# Reading a nanobody interface, substitution by substitution

The starting design is a nanobody modelled against a largely helical patch of a nuclear transport factor 2 family protein from Actinomycetes. Every structure here is computed, and every change in binding is a prediction rather than a measurement.

Target sequence: MSNDNIILRGAASDALSGWTDLWNGELAKAEAICTPDVRIHFGGRTIGEAGDQVSTPSDLAGLIATFRATRPGLLYRVVEAYATADWGYSVWDATMGELHVGGIDTFHFTDGRIAHVYSVTAERPMSTSRRPPGGPG

Starting nanobody: EVQLVESGGGLVQAGGSLRLSCVASGINIYNHWMAWYRQPPGNERDWVATIFKTSLFYADSVKGRFTVSRDNAKNTLYLQMNSLEPEDTATYYCWDFDSDIWGQGTLVTVSS

Modelled complex:
């Protein structure tokens, strides 16, 4: 089965929006958008193996709070994101002062909630300075 | 009821060491995100260190000098502070993220 028409609305799309809010410090979003047994794996060393110990939304909120505690002004911004009912991804940038990197997260959804995430932080921003023809609109 | 009680603060000369303790009741500190914060005189609280299960996290300003640890049998969180500097002068607080409960604080004064 393929749902080739992109479906960017509904609970999964709301969960992706909430994910960005969560990483930007809205910690209550963890319970709202994740399954009770949420899992996350970080492929890079920025957070690393601490993510493997996350098994509840509260664990995830604590990890994010801890990560942000040394990073005043840390701001995440979505470059590109898509979701279906079952899975999705987000390409993102992060800034803090002159630091500018990006990354990619992939998501598995269960009933519109985030159940499993793979996350990798890259060394460069994922955004580019070039705009596609046609501009905003 | 969650209660956190810090102790071990005092006056110490620069270069010295202190170990702070935080005795917890009403929670199992192994399963909670437990943290040390400090409030320098006239300033906001600054994060110092966090422990969760086997994971340890430190502010850049204290890395290599401070060590957070716990004794699960005593339900006690520790902060070992070495190579103390006058800038480390502050009231140190133990905090449980999960319950949002703070201890009363213990004062550390580092003299030159």

Residues are numbered sequentially along each chain, without an antibody numbering scheme.

The nanobody's Trp33, in CDR1, lies against target Asp59, Gly62, Leu63 and Thr66 and hydrogen-bonds to the Asp59 backbone. From CDR3, Phe97 covers target Leu27, Ala61, Gly62 and Ala65, while Asp98 hydrogen-bonds to target Ser58. Framework Trp47 meets target Ala69 and Thr70.

In CDR2, Phe52 and Lys53 rest against target Gln53, to which Thr54 and Ser55 make hydrogen bonds. Phe52 also reaches target Asp59. The nanobody's Thr50 and Phe57 both touch target Thr66, and Phe57 extends to target Ala50.

Each mutant is built from and compared with the reference, the best design so far. Substitutions are always in the nanobody.

## 1. Valine in place of Ser55

Predicted affinity is about the same, and the starting design remains the reference. Serine hydrogen-bonds to target Gln53, whereas valine, lacking a hydroxyl, leans against target Glu49 and Ala50. Neighboring Thr54 also loses a hydrogen bond to Gln53. The new packing seems roughly to repay the lost polar contacts.

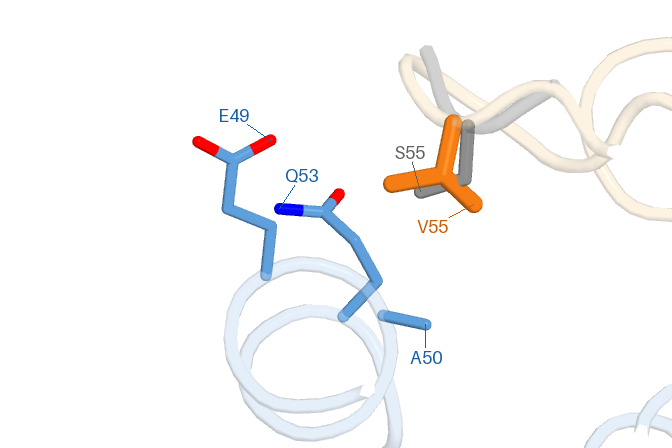
Valine in place of Ser55 near target Glu49, Ala50 and Gln53, with the old side chain gray, the new one orange and target residues blue. The close-ups each come from a single predicted structure, whose polar contacts are dashed; the discussion ignores those that don't recur across predictions.

## 2. Methionine in place of Phe57

This substitution is computed to be unfavorable and is dropped. The CDR2 ring spans target Ala50 and Thr66, but the mutant cannot be placed reliably on the target. Methionine is also hydrophobic, so the loss may reflect exchanging a broad, rigid surface for a narrow, flexible chain.

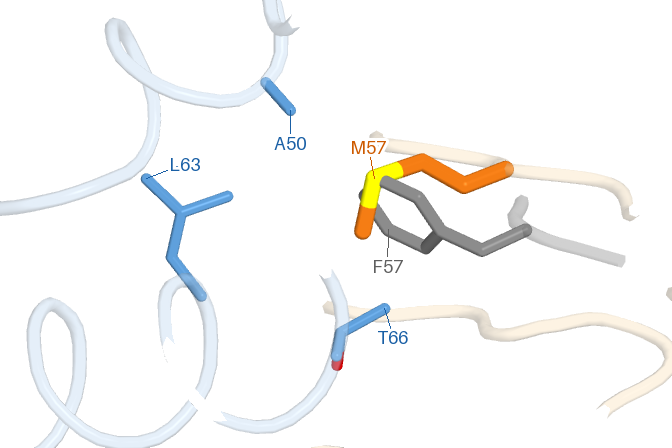
Methionine in place of Phe57, with target Ala50, Leu63 and Thr66.

## 3. Asparagine in place of Ala59

Predicted affinity is essentially unchanged, so the reference stays. This CDR2 alanine only grazes target Thr70, and asparagine finds no lasting partner. At the edge of the interface, there is apparently little to lose.

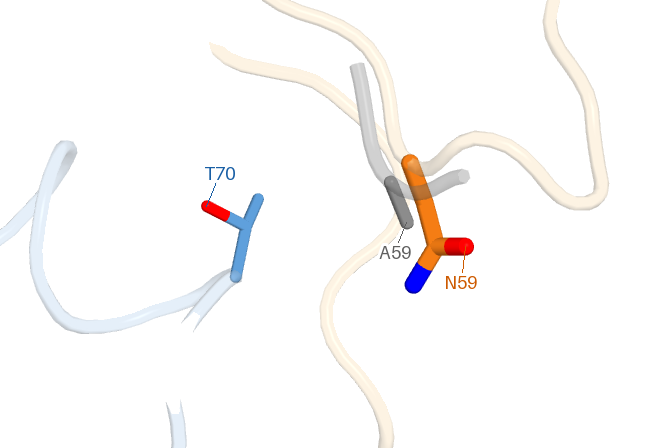
Asparagine in place of Ala59, with target Thr70.

## 4. Asparagine in place of Lys53, leucine in place of Phe97

Predicted affinity is far lower, and neither substitution is kept. In the reference, Lys53 lies along target Gln53 and Phe97 covers the nonpolar patch around target Gly62. The mutant has no dependable binding position. Asparagine is shorter than lysine and leucine lacks a flat ring, so either could cost packing.

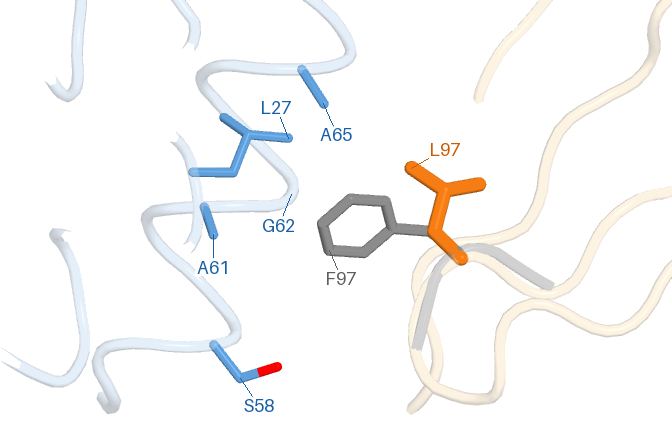
Leucine in place of Phe97, laid onto the reference pose, with target Leu27, Ser58, Ala61, Gly62 and Ala65.

## 5. Glutamate in place of Trp33, leucine in place of Thr54

The pair is computed to be strongly unfavorable and is discarded. No trustworthy complex emerges. Glutamate removes the indole that covers the target helix and could bring a negative charge near target Asp59. Leucine removes the threonine hydroxyl beside target Gln53. Both are plausible costs, and this mutant cannot separate them.

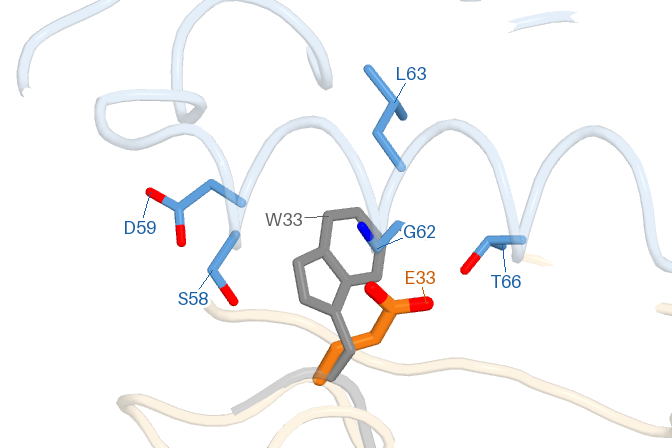
Glutamate in place of Trp33, laid onto the reference pose, with target Ser58, Asp59, Gly62, Leu63 and Thr66.

## 6. Leucine in place of Tyr58, isoleucine in place of Phe97

Predicted affinity is much lower, and the reference stands. Tyr58, in CDR2, only brushes target Thr70, while Phe97 is well embedded. The mutant's placement is uncertain, but a branched isoleucine would plausibly fit the ring's site poorly. A structural role for Tyr58 cannot be excluded.

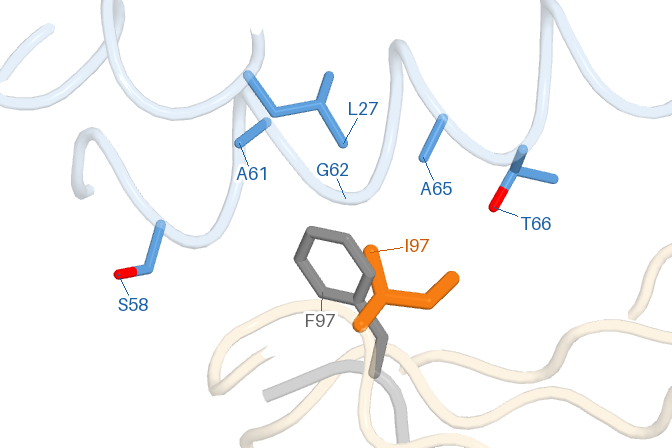
Isoleucine in place of Phe97, with target Leu27, Ser58, Ala61, Gly62, Ala65 and Thr66.

## 7. Lysine in place of Tyr30, phenylalanine in place of Trp33

These CDR1 substitutions are computed to be very unfavorable and are set aside. The model gives no reliable arrangement of the two proteins. Tyr30 has no persistent target contact, which directs suspicion toward position 33 without proving it. Phenylalanine is smaller than tryptophan and has no ring NH to offer the target's Asp59 backbone.

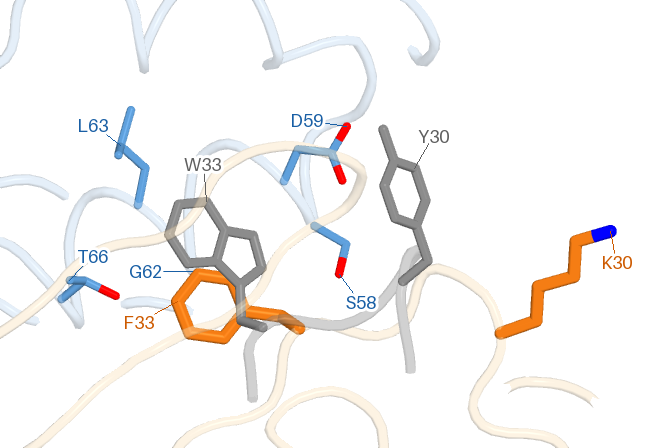
Lysine in place of Tyr30 and phenylalanine in place of Trp33, with target Ser58, Asp59, Gly62, Leu63 and Thr66.

## 8. Isoleucine in place of Ser55, tyrosine in place of Phe97

Predicted affinity is again far lower, with no change of reference. The mutant does not dock convincingly. Isoleucine gives up serine's hydrogen bond to target Gln53, though the similar valine was tolerated. Tyrosine keeps the ring, but its hydroxyl may be hard to accommodate near target Leu27, Ala61 and Ala65.

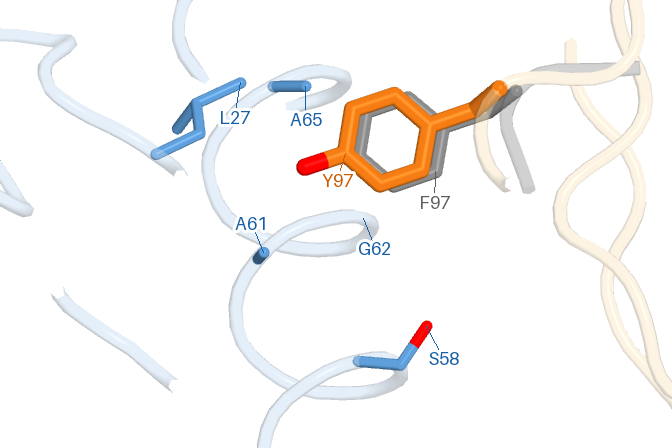
Tyrosine in place of Phe97, with target Leu27, Ser58, Ala61, Gly62 and Ala65.

## 9. Alanine in place of Leu56, lysine in place of Asp98

Together these are computed to be favorable, and the mutant becomes the reference. Position 56, in CDR2, makes no steady contact with either side chain. Lysine trades aspartate's hydrogen bond to target Ser58 for a glancing touch, and the nanobody's Trp33 loses its packing against target Asp59.

These contacts do not explain the gain. Reversing a negative charge near target Asp59 might help, but neither substitution is tested alone.

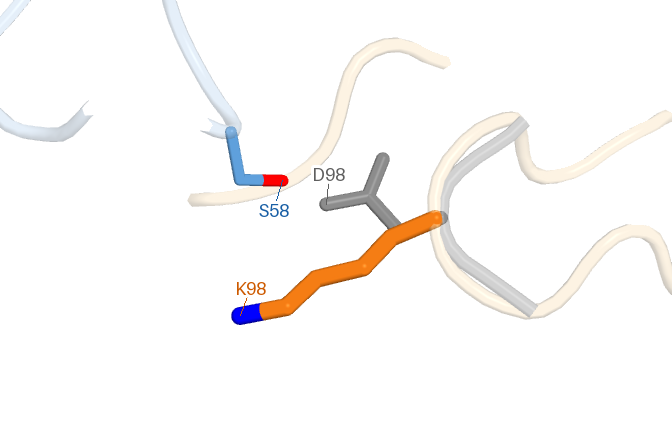
Lysine in place of Asp98, with target Ser58.

## 10. Serine in place of Thr50, asparagine in place of Ser99

Predicted affinity is higher, and both substitutions are carried forward. Serine, a methyl group smaller, still touches target Thr66. Position 99, in CDR3, has no stable target contact before or after. The nanobody's Trp33 regains its packing against target Asp59, perhaps because a smaller residue at 50 lets it settle, although the credit belongs to the pair.

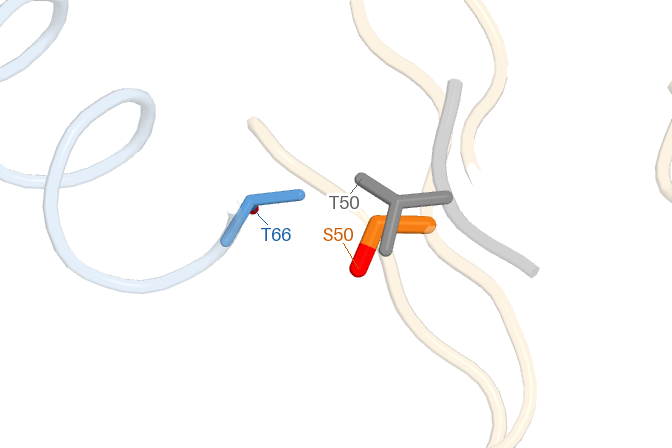
Serine in place of Thr50, with target Thr66.

## 11. Leucine in place of Ser50, methionine in place of Phe97

This combination is computed to be highly unfavorable and is not retained. Its position on the target is unresolved. Leucine may crowd target Thr66 where serine fits, and methionine may cover the patch around target Gly62 less well than a ring.

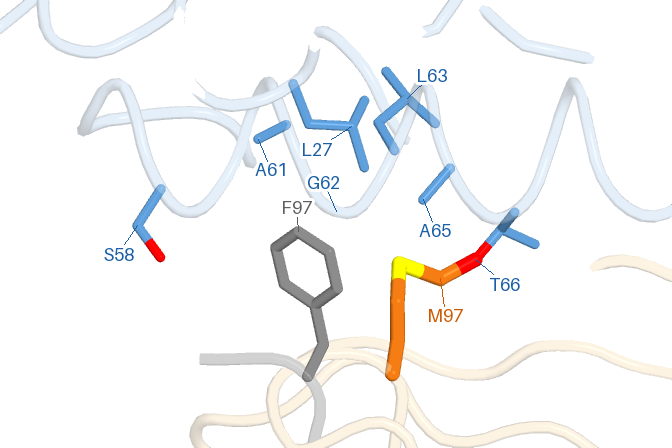
Methionine in place of Phe97, with target Leu27, Ser58, Ala61, Gly62, Leu63, Ala65 and Thr66.

## 12. Valine in place of Phe97

Predicted affinity is much lower, so phenylalanine stays. Valine keeps contact with target Gly62 but no longer reaches Leu27, Ala61 or Ala65. Target Thr66 gains packing from the nanobody's Trp47 and a hydrogen bond from its Ser50, which evidently do not compensate.

Here position 97 is changed alone. Glycine and alanine leave a shallow surface on a helix, well suited to a flat ring. A need for that nonpolar ring would also fit the leucine, isoleucine, tyrosine and methionine mutants.

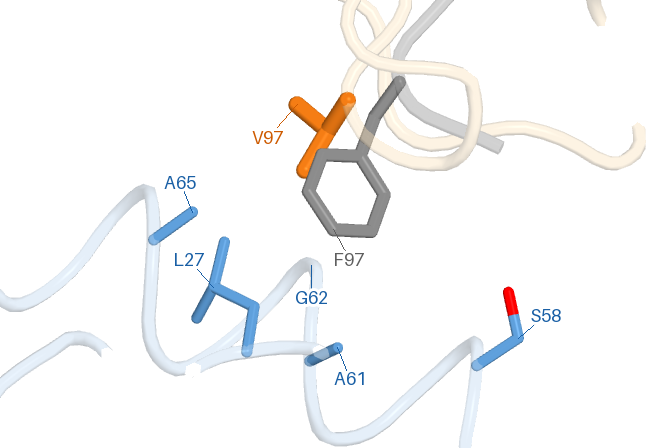
Valine in place of Phe97, with target Leu27, Ser58, Ala61, Gly62 and Ala65.

## 13. Asparagine in place of Phe52, leucine in place of Lys98

The mutant is computed to be strongly unfavorable and is dropped. It yields no credible bound structure. Phe52 lies against target Gln53 and Asp59, a surface that a small amide probably cannot cover. Lys98 only skims target Ser58, but losing its charge could also matter.

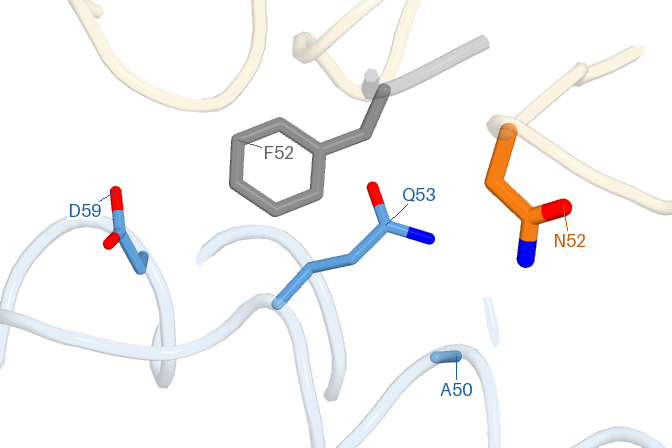
Asparagine in place of Phe52, with target Ala50, Gln53 and Asp59.

## 14. Phenylalanine in place of Trp33, threonine in place of Ser50

Predicted affinity is lower, and the reference is unchanged. Phenylalanine still meets target Asp59, Gly62 and Leu63, but loses Thr66 and the hydrogen bond to the Asp59 backbone. The restored Thr50 touches target Thr66, as serine does. The nanobody's Lys53 also loses a hydrogen bond that it makes to the target's Gln53 backbone in the reference.

The lost contacts suggest that tryptophan's size and NH both matter, though reversing part of mutant 10 may contribute.

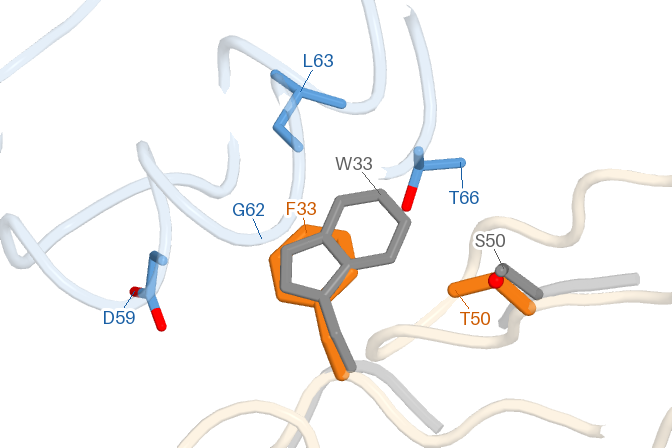
Phenylalanine in place of Trp33 and threonine in place of Ser50, with target Asp59, Gly62, Leu63 and Thr66.

## 15. Valine in place of Ser55

On the current reference, this substitution is computed to be favorable, and it is kept. Serine here touches target Ala50 and hydrogen-bonds to Gln53, while valine rests against target Glu49 and Ala50. The nanobody's Ser50 loses contact with target Thr66.

The same exchange was neutral in mutant 1, where it also cost a Thr54 hydrogen bond. No such loss accompanies it now, which may let the added packing count. A substitution's value can depend on the rest of the design.

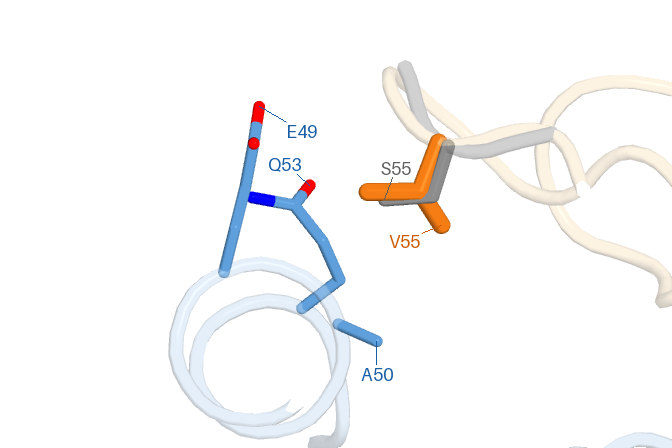
Valine in place of Ser55, with target Glu49, Ala50 and Gln53.

## The resulting design

Mutant 15 is the best design, with a confidently modelled interface and much higher predicted affinity than the start. It carries Ser50, Val55, Ala56, Lys98 and Asn99.

Final nanobody: EVQLVESGGGLVQAGGSLRLSCVASGINIYNHWMAWYRQPPGNERDWVASIFKTVAFYADSVKGRFTVSRDNAKNTLYLQMNSLEPEDTATYYCWDFKNDIWGQGTLVTVSS

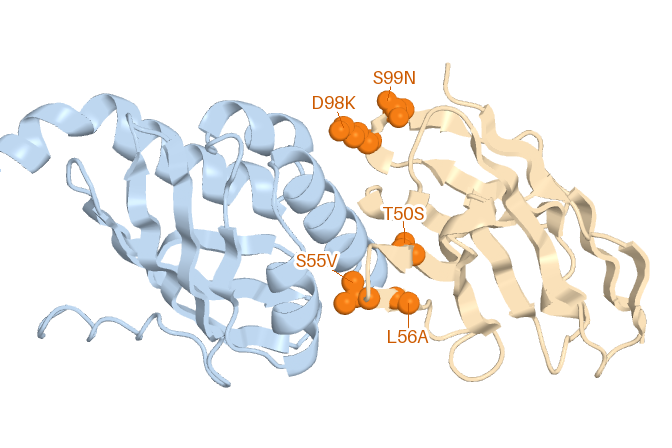
The final complex, with the target pale blue, the nanobody pale orange and side chains that differ from the start as orange spheres.

## What this target wants from a binder

The predictions favor aromatic side chains over the target's helices. The clearest cases, each tested alone, are the nanobody's Phe97, over target Leu27, Ala61, Gly62 and Ala65, and Phe57, which finally spans target Thr46, Ala50 and Thr66. Paired substitutions support keeping Trp33, with its hydrogen bond to the target's Asp59 backbone, and Phe52, against target Gln53 and Asp59. Trp47, never varied, covers target Ala69 and Thr70.

Around this core, the predictions favor valine at nanobody position 55, beside target Glu49 and Ala50, once the other substitutions are present. Lys53 lies along target Gln53 and bonds to its backbone. A small serine at 50 and a lysine at 98, against target Ser58, also appear suitable, but were favorable only in pairs, with Asn99 and Ala56 respectively.

The predictions argue against shrinking the core rings or replacing them with flexible, branched or polar side chains. Even tyrosine at 97 and phenylalanine at 33 appear only in mutants with lower predicted affinity.